User: How can a small helical binder cover a helical surface where greasy and aromatic side chains lie among charged ones? The target is a type II toxin-antitoxin system HicB family antitoxin from Actinopolyspora, possibly one domain of it.

Target sequence: MSQPHTQLSVFLRQGEWLLDEAAFAVGGQHYSPTQCRRAATVLDELAAALRQHADLLPSGEPTTGELPTGEPPTEPPPDDRDDEPDG

Starting binder: STVMRIIRRFQKRPLKEAAEATEEFSEKAFALLKRATSKQLEVTQRAVRKLRKERDVEKIISITINALYQIENELSEDDLEVIAQYLFYRALAQ

Computed backbone of the complex, before any changes:
Amino acid sequence: MSQPHTQLSVFLRQGEWLLDEAAFAVGGQHYSPTQCRRAATVLDELAAALRQHADLLPSGEPTTGELPTGEPPTEPPPDDRDDEPDG
Amino acid sequence: STVMRIIRRFQKRPLKEAAEATEEFSEKAFALLKRATSKQLEVTQRAVRKLRKERDVEKIISITINALYQIENELSEDDLEVIAQYLFYRALAQ
Repeated sequence: MSQPHTQLSVFLRQGEWLLDEAAFAVGGQHYSPTQCRRAATVLDELAAALRQHADLLPSGEPTTGELPTGEPPTEPPPDDRDDEPDG
Repeated sequence: STVMRIIRRFQKRPLKEAAEATEEFSEKAFALLKRATSKQLEVTQRAVRKLRKERDVEKIISITINALYQIENELSEDDLEVIAQYLFYRALAQ
């Protein structure tokens, strides 16, 4: 029912609450190992949600040094030697 | 009202208990965080920001009451109590 960007916005607000609490409690020495691990799990999930959201955004905002989406850099051009004469 | 019933319950031992930061309370607060609506999150965090600079018990109670009234129709009494305890914890467990 909720749109993806609205769901992410709520998740970010949950993250805001969680980190604000952690900063307070760690500084006051009241943040337990259990709380630390739960916070870490939530932060992992939030990071994943943000990365997924980034993949849905319109192209045209390259990172520094990133080319427009002309070609992925992971493989050479497809002119590999399919009819390889070498033997 | 539901809010005042909750506040009176804390007035027996609420502020001393809130400073203990128990595991049981931590679990309840985390469970509420996971299912809270945008409004509940915003109201709670706004109250926390006000409490950050507050040391006067009367004002701490007033800020808490005000926050609870803003969301009382959206939460069960048990959940409102968790939020009240959380706000007292954030105000007093320093």

Model: It has to bury the nonpolar groups while leaving the charges either paired or in water. All structures here are modelled, and every outcome reflects a computed assessment of the interface, with no affinity measured. Each step mutates the parent, meaning the best design so far.

User: Step 1 is Lys34→Ser/Tyr89→Asn. What happens?

Model: The Lys34 backbone hydrogen-bonds to target Gln14, and Tyr89 rests on target Phe24. The variant ranks far worse, with no reliable placement on the target. Losing the aromatic contact is a plausible cause, though the mutations are not separated.

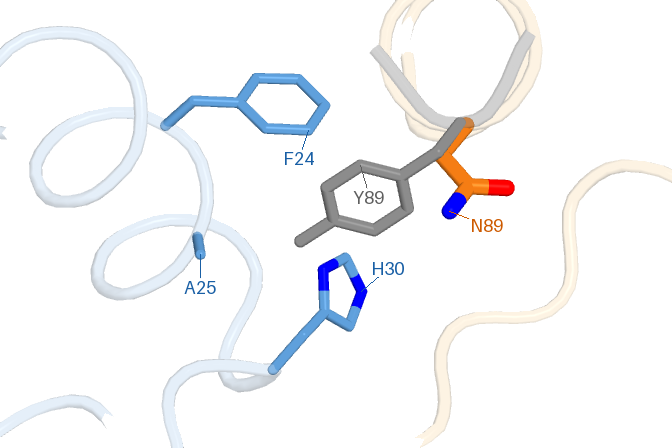
Tyr89→Asn overlaid on the parent's pose, with the old side chain gray, the new one orange, and target Phe24, Ala25 and His30 blue. Dashes in these pictures mark polar contacts in a single prediction; the text counts only contacts that most of the models share.

User: What about Glu27→Arg/Lys34→Arg?

Model: Glu27 only grazes target Arg38, while Lys34 has its backbone bond to target Gln14. The ranking is essentially unchanged, so the parent stays. Arg27 remains peripheral. Arg34 keeps the bond, meets target Val42 and forms a salt bridge with target Glu45, without evident benefit.

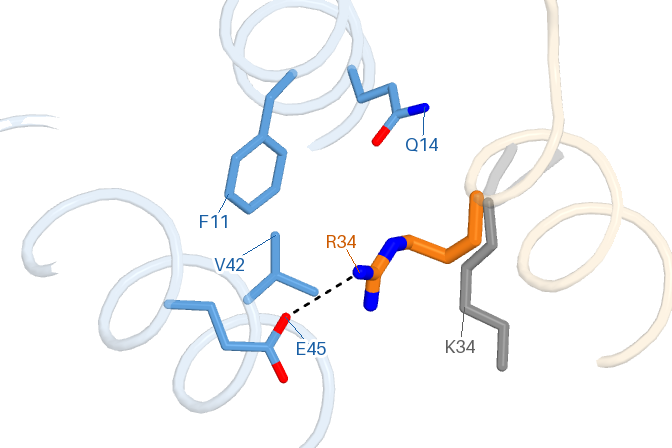
Lys34→Arg with target Phe11, Gln14, Val42 and Glu45.

User: And Phe30→Pro/Arg52→Gln?

Model: Phe30 lies against target Arg38 and Val42, and Arg52 pairs with target Asp20. This is a large predicted loss, and the binding geometry becomes uncertain. Proline probably disturbs the binder's third helix as well as removing a ring, and the missing charge may contribute.

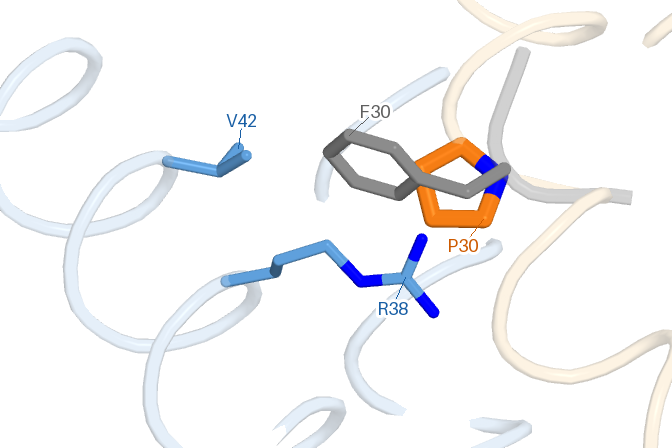
Phe30→Pro overlaid on the parent's pose, beside target Arg38 and Val42.

User: How does Lys34→Phe/Gln94→Phe fare?

Model: Lys34 bonds to target Gln14, and the terminal Gln94 touches target Phe24. The variant ranks about level and is not kept. Phe34 contacts target Phe11, Gln14 and Val42, while Phe94 spreads over target Phe24, Ala25, Gly28 and His30. Lost hydrogen bonds, from binder position 34 to target Gln14 and from binder Ser26 to target Arg38, may offset the added packing.

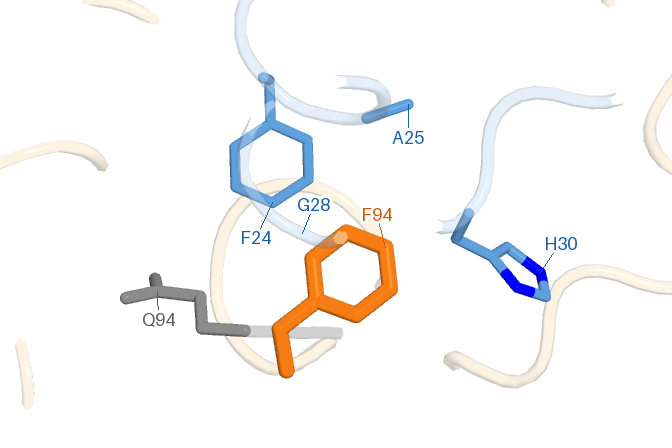
Gln94→Phe with target Phe24, Ala25, Gly28 and His30.

User: What does Ala36→Asn do in step 5?

Model: Ala36 sits in a binder loop, just brushing target Val10 and Gln14. The mutant is a far poorer predicted binder, with no dependable pose. Such faint contacts do not explain this, though the loop may need a small residue.

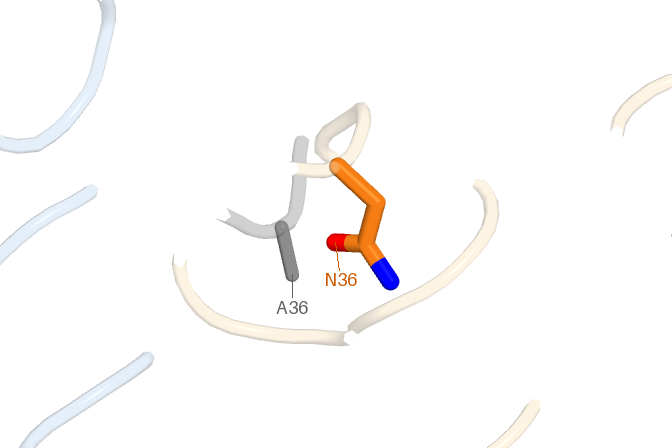
Ala36→Asn, with no target residue near enough to draw.

User: What about Leu41→Ile/Ala93→Tyr?

Model: Leu41, on the fourth helix, nestles among target Arg13, Gln14 and Trp17, while Ala93 skims target Phe24 and His30. The pair gives a large predicted gain and becomes the parent. Ile41 keeps the same neighbours, and Tyr93 only brushes target Phe24. Binder Gln45 gains a hydrogen bond to target Trp17, while binder Leu33 loses its backbone bond to target Gln14 and binder Arg90 its packing against target Asp20. Isoleucine's branching may fit better, but neither mutation can be credited alone.

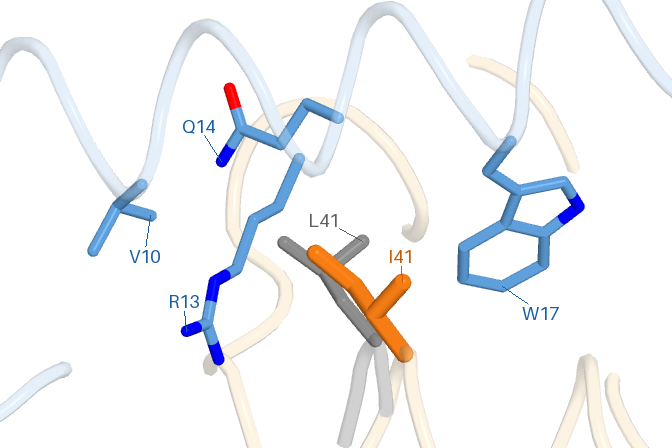
Leu41→Ile with target Val10, Arg13, Gln14 and Trp17.

User: Step 7 is Phe30→Gln/Thr44→Phe. How does it compare?

Model: In this parent, Phe30 covers target Leu18, Arg38 and Val42, and Thr44 touches target Trp17. The change is expected to reduce affinity sharply, and no trustworthy complex emerges. Glutamine may cover the greasy patch poorly, or the new ring may crowd the tryptophan.

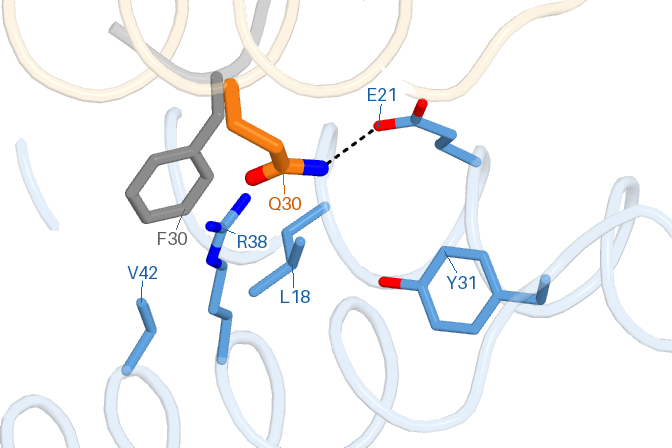
Phe30→Gln with target Leu18, Glu21, Tyr31, Arg38 and Val42.

User: And Ile41→Met/Arg90→His?

Model: Ile41 sits against target Arg13, Gln14 and Trp17, while Arg90 salt-bridges to target Asp20 and leans on target Phe24. The variant ranks far worse and cannot be placed reliably. Histidine, shorter and mostly neutral, probably cannot keep the bridge, and flexible methionine may fit less snugly.

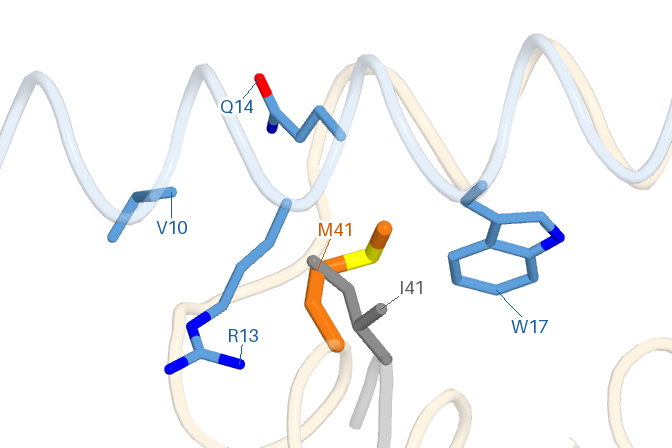
Ile41→Met with target Val10, Arg13, Gln14 and Trp17.

User: What follows from Glu23→Leu?

Model: Glu23 lies at the rim, in faint contact with target Ser32 and Thr34. The result is a predicted loss. Leu23 grazes target His30, binder Tyr89 bonds to target Glu21, and binder Tyr93 settles on target Phe24. However, binder Gln45 loses its hydrogen bonds to target Trp17 and Asp20, so the interface may shift unfavorably while burying little of the leucine.

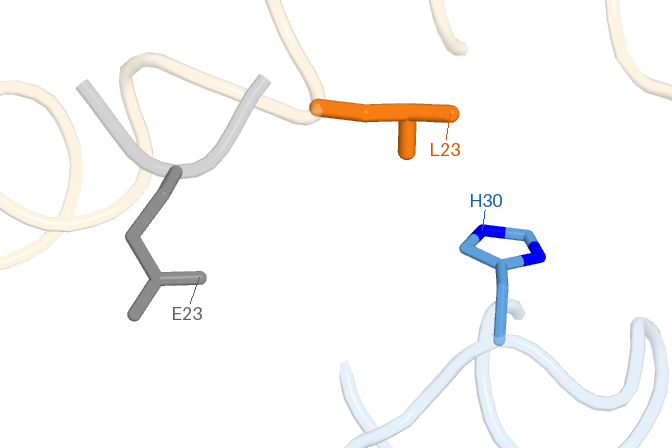
Glu23→Leu near target His30, with the parent overlaid on the variant's pose.

User: How about Leu33→Phe?

Model: Leu33 fits against target Gln14, Trp17 and Leu18. Phenylalanine makes a poorer predicted binder. The ring keeps the latter two but trades target Gln14 for Glu21, and binder Gln45 loses its bond to target Trp17. Binder Lys34 and Ile83 gain contacts with target Glu45 and Trp17, respectively, yet the ring seems too bulky for this spot.

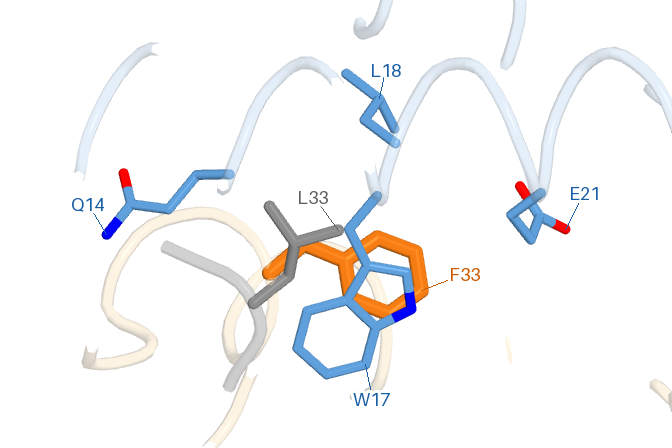
Leu33→Phe with target Gln14, Trp17, Leu18 and Glu21.

User: What happens with Val48→Arg/Tyr86→Ser in step 11?

Model: Val48 hardly reaches target Asp20, whereas Tyr86 hydrogen-bonds to target Trp17 and lies against it and target Glu21. The predicted loss is large, leaving the pose unresolved. Serine likely cannot replace the ring's reach, although the long arginine could also interfere.

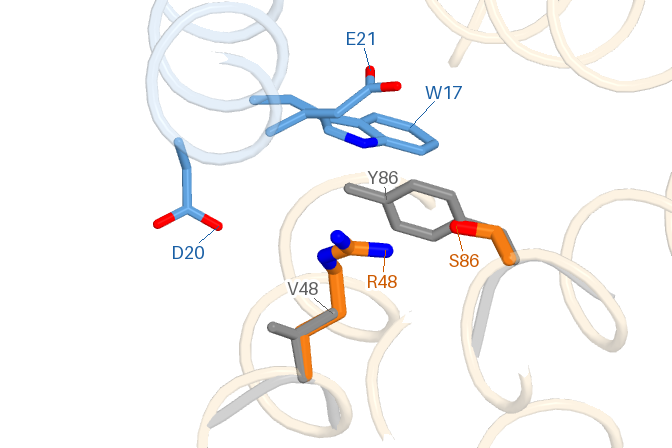
Val48→Arg/Tyr86→Ser overlaid on the parent's pose, with target Trp17, Asp20 and Glu21.

User: And Ile41→Trp by itself?

Model: Ile41 occupies the space between target Arg13, Gln14 and Trp17. Tryptophan ranks far worse, with no credible docking. Since leucine and isoleucine both fit, the space probably suits a compact, branched side chain.

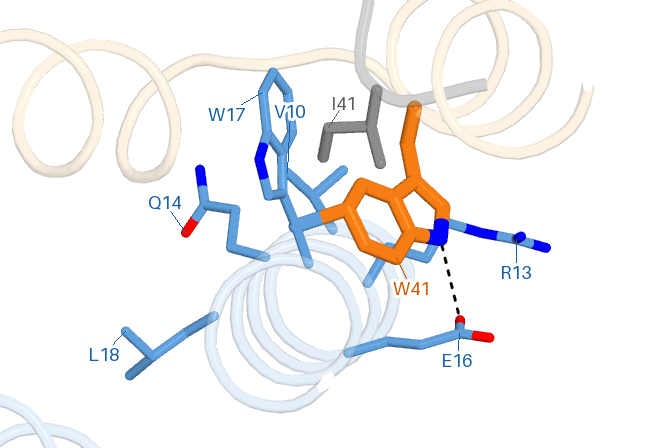
Ile41→Trp with target Val10, Arg13, Gln14, Glu16, Trp17 and Leu18.

User: What about Phe30→His/Gln94→Val?

Model: Phe30 contacts target Leu18, Arg38 and Val42, and Gln94 meets target Phe24. This is a much poorer predicted binder whose placement is uncertain. A smaller, more polar ring may be inadequate at position 30, but valine's share is unknown.

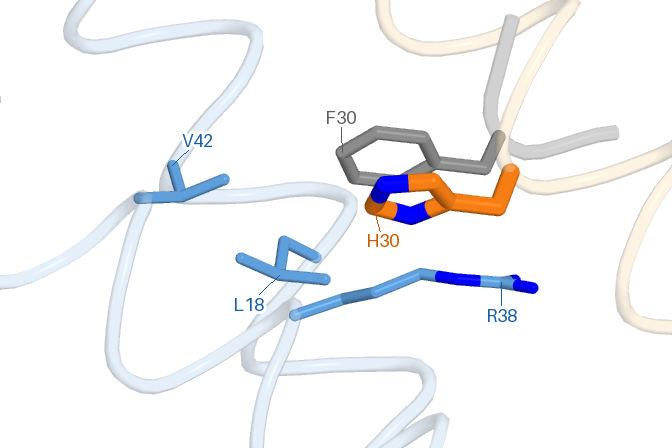
Phe30→His with target Leu18, Arg38 and Val42.

User: How does Glu27→Lys/Tyr93→Gly do?

Model: Glu27 lightly touches target Arg38, as Tyr93 does target Phe24. The pair is expected to reduce affinity greatly. Both replacements remain marginal, and binder Leu33 regains its backbone bond to target Gln14, so the contacts do not explain it. Glycine may loosen the binder's tail. Lysine may repel target Arg38, though arginine at position 27 is tolerated in step 2.

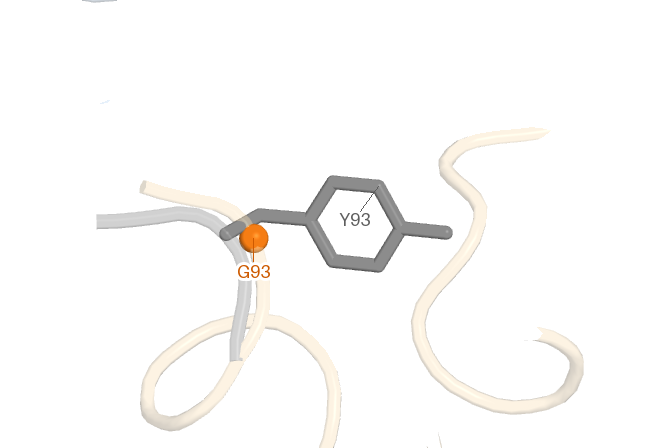
Tyr93→Gly, with the parent overlaid on the variant's pose and no target residue near enough to draw.

User: Step 15 is Tyr89→Ile. What is the effect?

Model: Tyr89, on the sixth helix, rests against target Phe24. The mutation brings a large predicted loss and no well-defined complex. Together with the asparagine variant in step 1, this suggests that tyrosine's ring or reach matters and that hydrophobicity alone is insufficient.

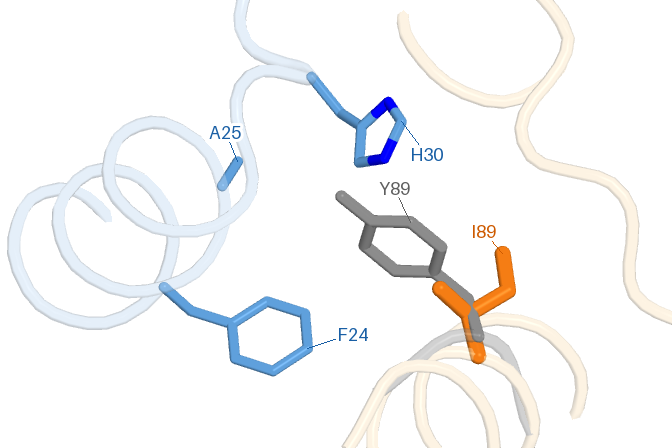
Tyr89→Ile with target Phe24, Ala25 and His30.

User: And Glu27→Asp/Leu33→Ile?

Model: Glu27 is barely within reach of target Arg38, and Leu33 lies on target Gln14, Trp17 and Leu18. This variant ranks better and is carried forward. Asp27 forms a salt bridge with target Arg38, while Ile33 keeps leucine's partners. Binder Leu32 now meets target Trp17, and binder Lys34 touches target Val42 and pairs with target Glu45. The shorter acid, the altered branching or both may seat the helix better.

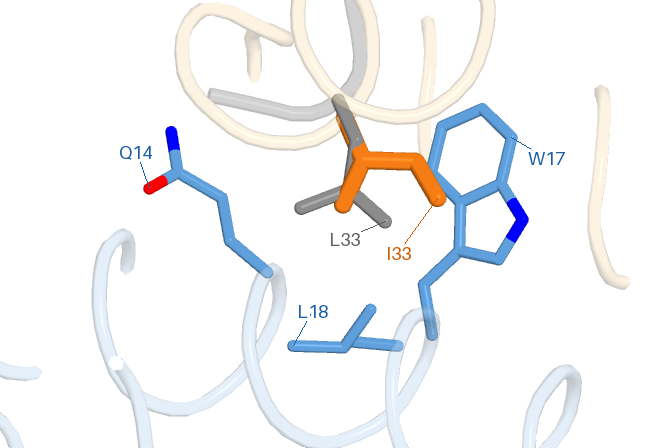
Leu33→Ile with target Gln14, Trp17 and Leu18.

User: What does Phe30→Ile do to that parent?

Model: Phe30 still spans target Leu18, Arg38 and Val42. Isoleucine gives a far poorer predicted binder. It retains only the arginine contact, although binder Ser26 gains packing against target Gln35. This isolated mutation suggests that phenylalanine's size is needed to reach the nonpolar patch.

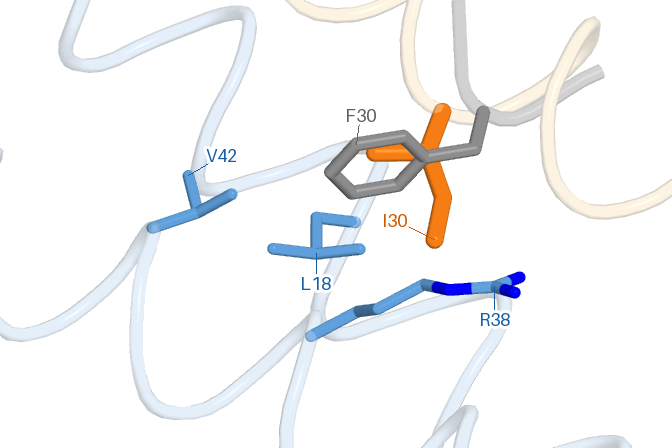
Phe30→Ile with target Leu18, Arg38 and Val42.

User: How about Phe30→Glu/Tyr86→Lys?

Model: Phe30 covers that same patch, while Tyr86 both touches and hydrogen-bonds to target Trp17 and Glu21. The combination ranks far worse. Glu30 salt-bridges to target Arg38 but leaves target Leu18 and Val42, and Lys86 scarcely reaches target Glu21. Binder Leu32 loses its packing and Gln45 its bond with target Trp17, and binder Lys34 leaves target Val42. Matching nearby charges apparently cannot replace aromatic packing.

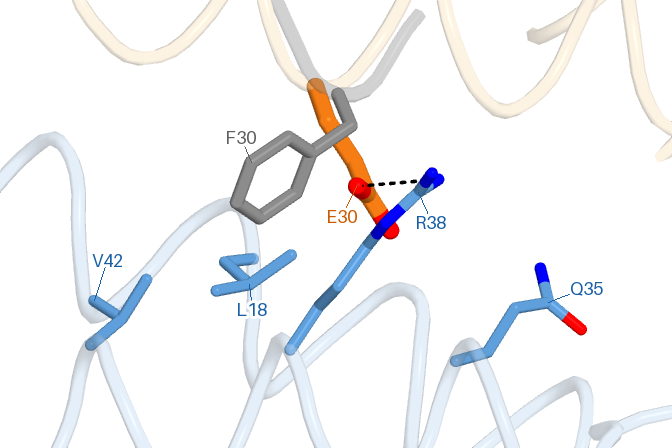
Phe30→Glu with target Leu18, Gln35, Arg38 and Val42.

User: What happens with Ala29→Leu?

Model: Ala29, on the third helix, has no consistent contact with the target. Leucine is expected to enhance affinity, and the mutation is kept. Leu29 lies against target Glu21, probably burying the carbon portion of that side chain. This seems to outweigh losing binder Lys34's contact with target Val42 and the hydrogen bonds from binder Gln45 and Tyr86 to target Trp17 and Glu21, respectively.

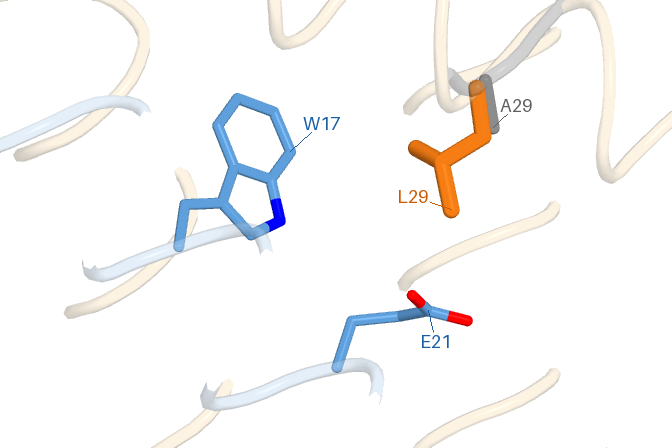
Ala29→Leu with target Trp17 and Glu21.

User: Which design ranks best overall?

Model: The one carrying Glu27→Asp/Ala29→Leu/Leu33→Ile/Leu41→Ile/Ala93→Tyr. It ranks far better than the start, and its interface is predicted with confidence.

Final binder: STVMRIIRRFQKRPLKEAAEATEEFSDKLFALIKRATSKQIEVTQRAVRKLRKERDVEKIISITINALYQIENELSEDDLEVIAQYLFYRALYQ

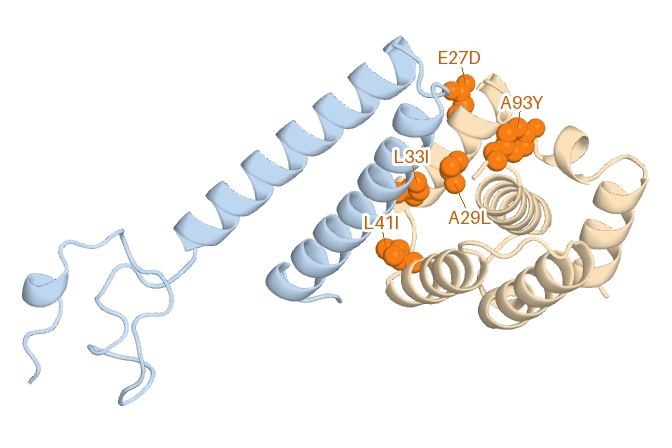
The final complex, with the target pale blue, the binder pale orange, and side chains that differ from the start as orange spheres.

User: What does this target want from a binder?

Model: The predictions favor close packing around target Trp17, supplied by binder Leu32, Ile33, Ala36, Ile41, Thr44, Gln45 and Tyr86. Compact, branched side chains suit binder positions 33 and 41, and leucine at 29 extends the cover to target Glu21. They also favor binder Phe30 over target Leu18, Arg38 and Val42, and binder Tyr89 against target Phe24, where binder Arg90, Tyr93 and Gln94 join it. Around these patches, the best design pairs binder Asp27, Lys34 and Arg90 with target Arg38, Glu45 and Asp20, respectively, though no step isolates those bridges.

The predictions disfavor bulky rings at binder positions 33 and 41, asparagine at 36, leucine at 23, and isoleucine in place of Phe30 or Tyr89. Replacing binder Tyr86 or Arg90, or putting glycine at 93, also looks risky, on evidence from paired mutations only. Overall, they favor side chains that fit the nonpolar patches over simply adding contacts or charges.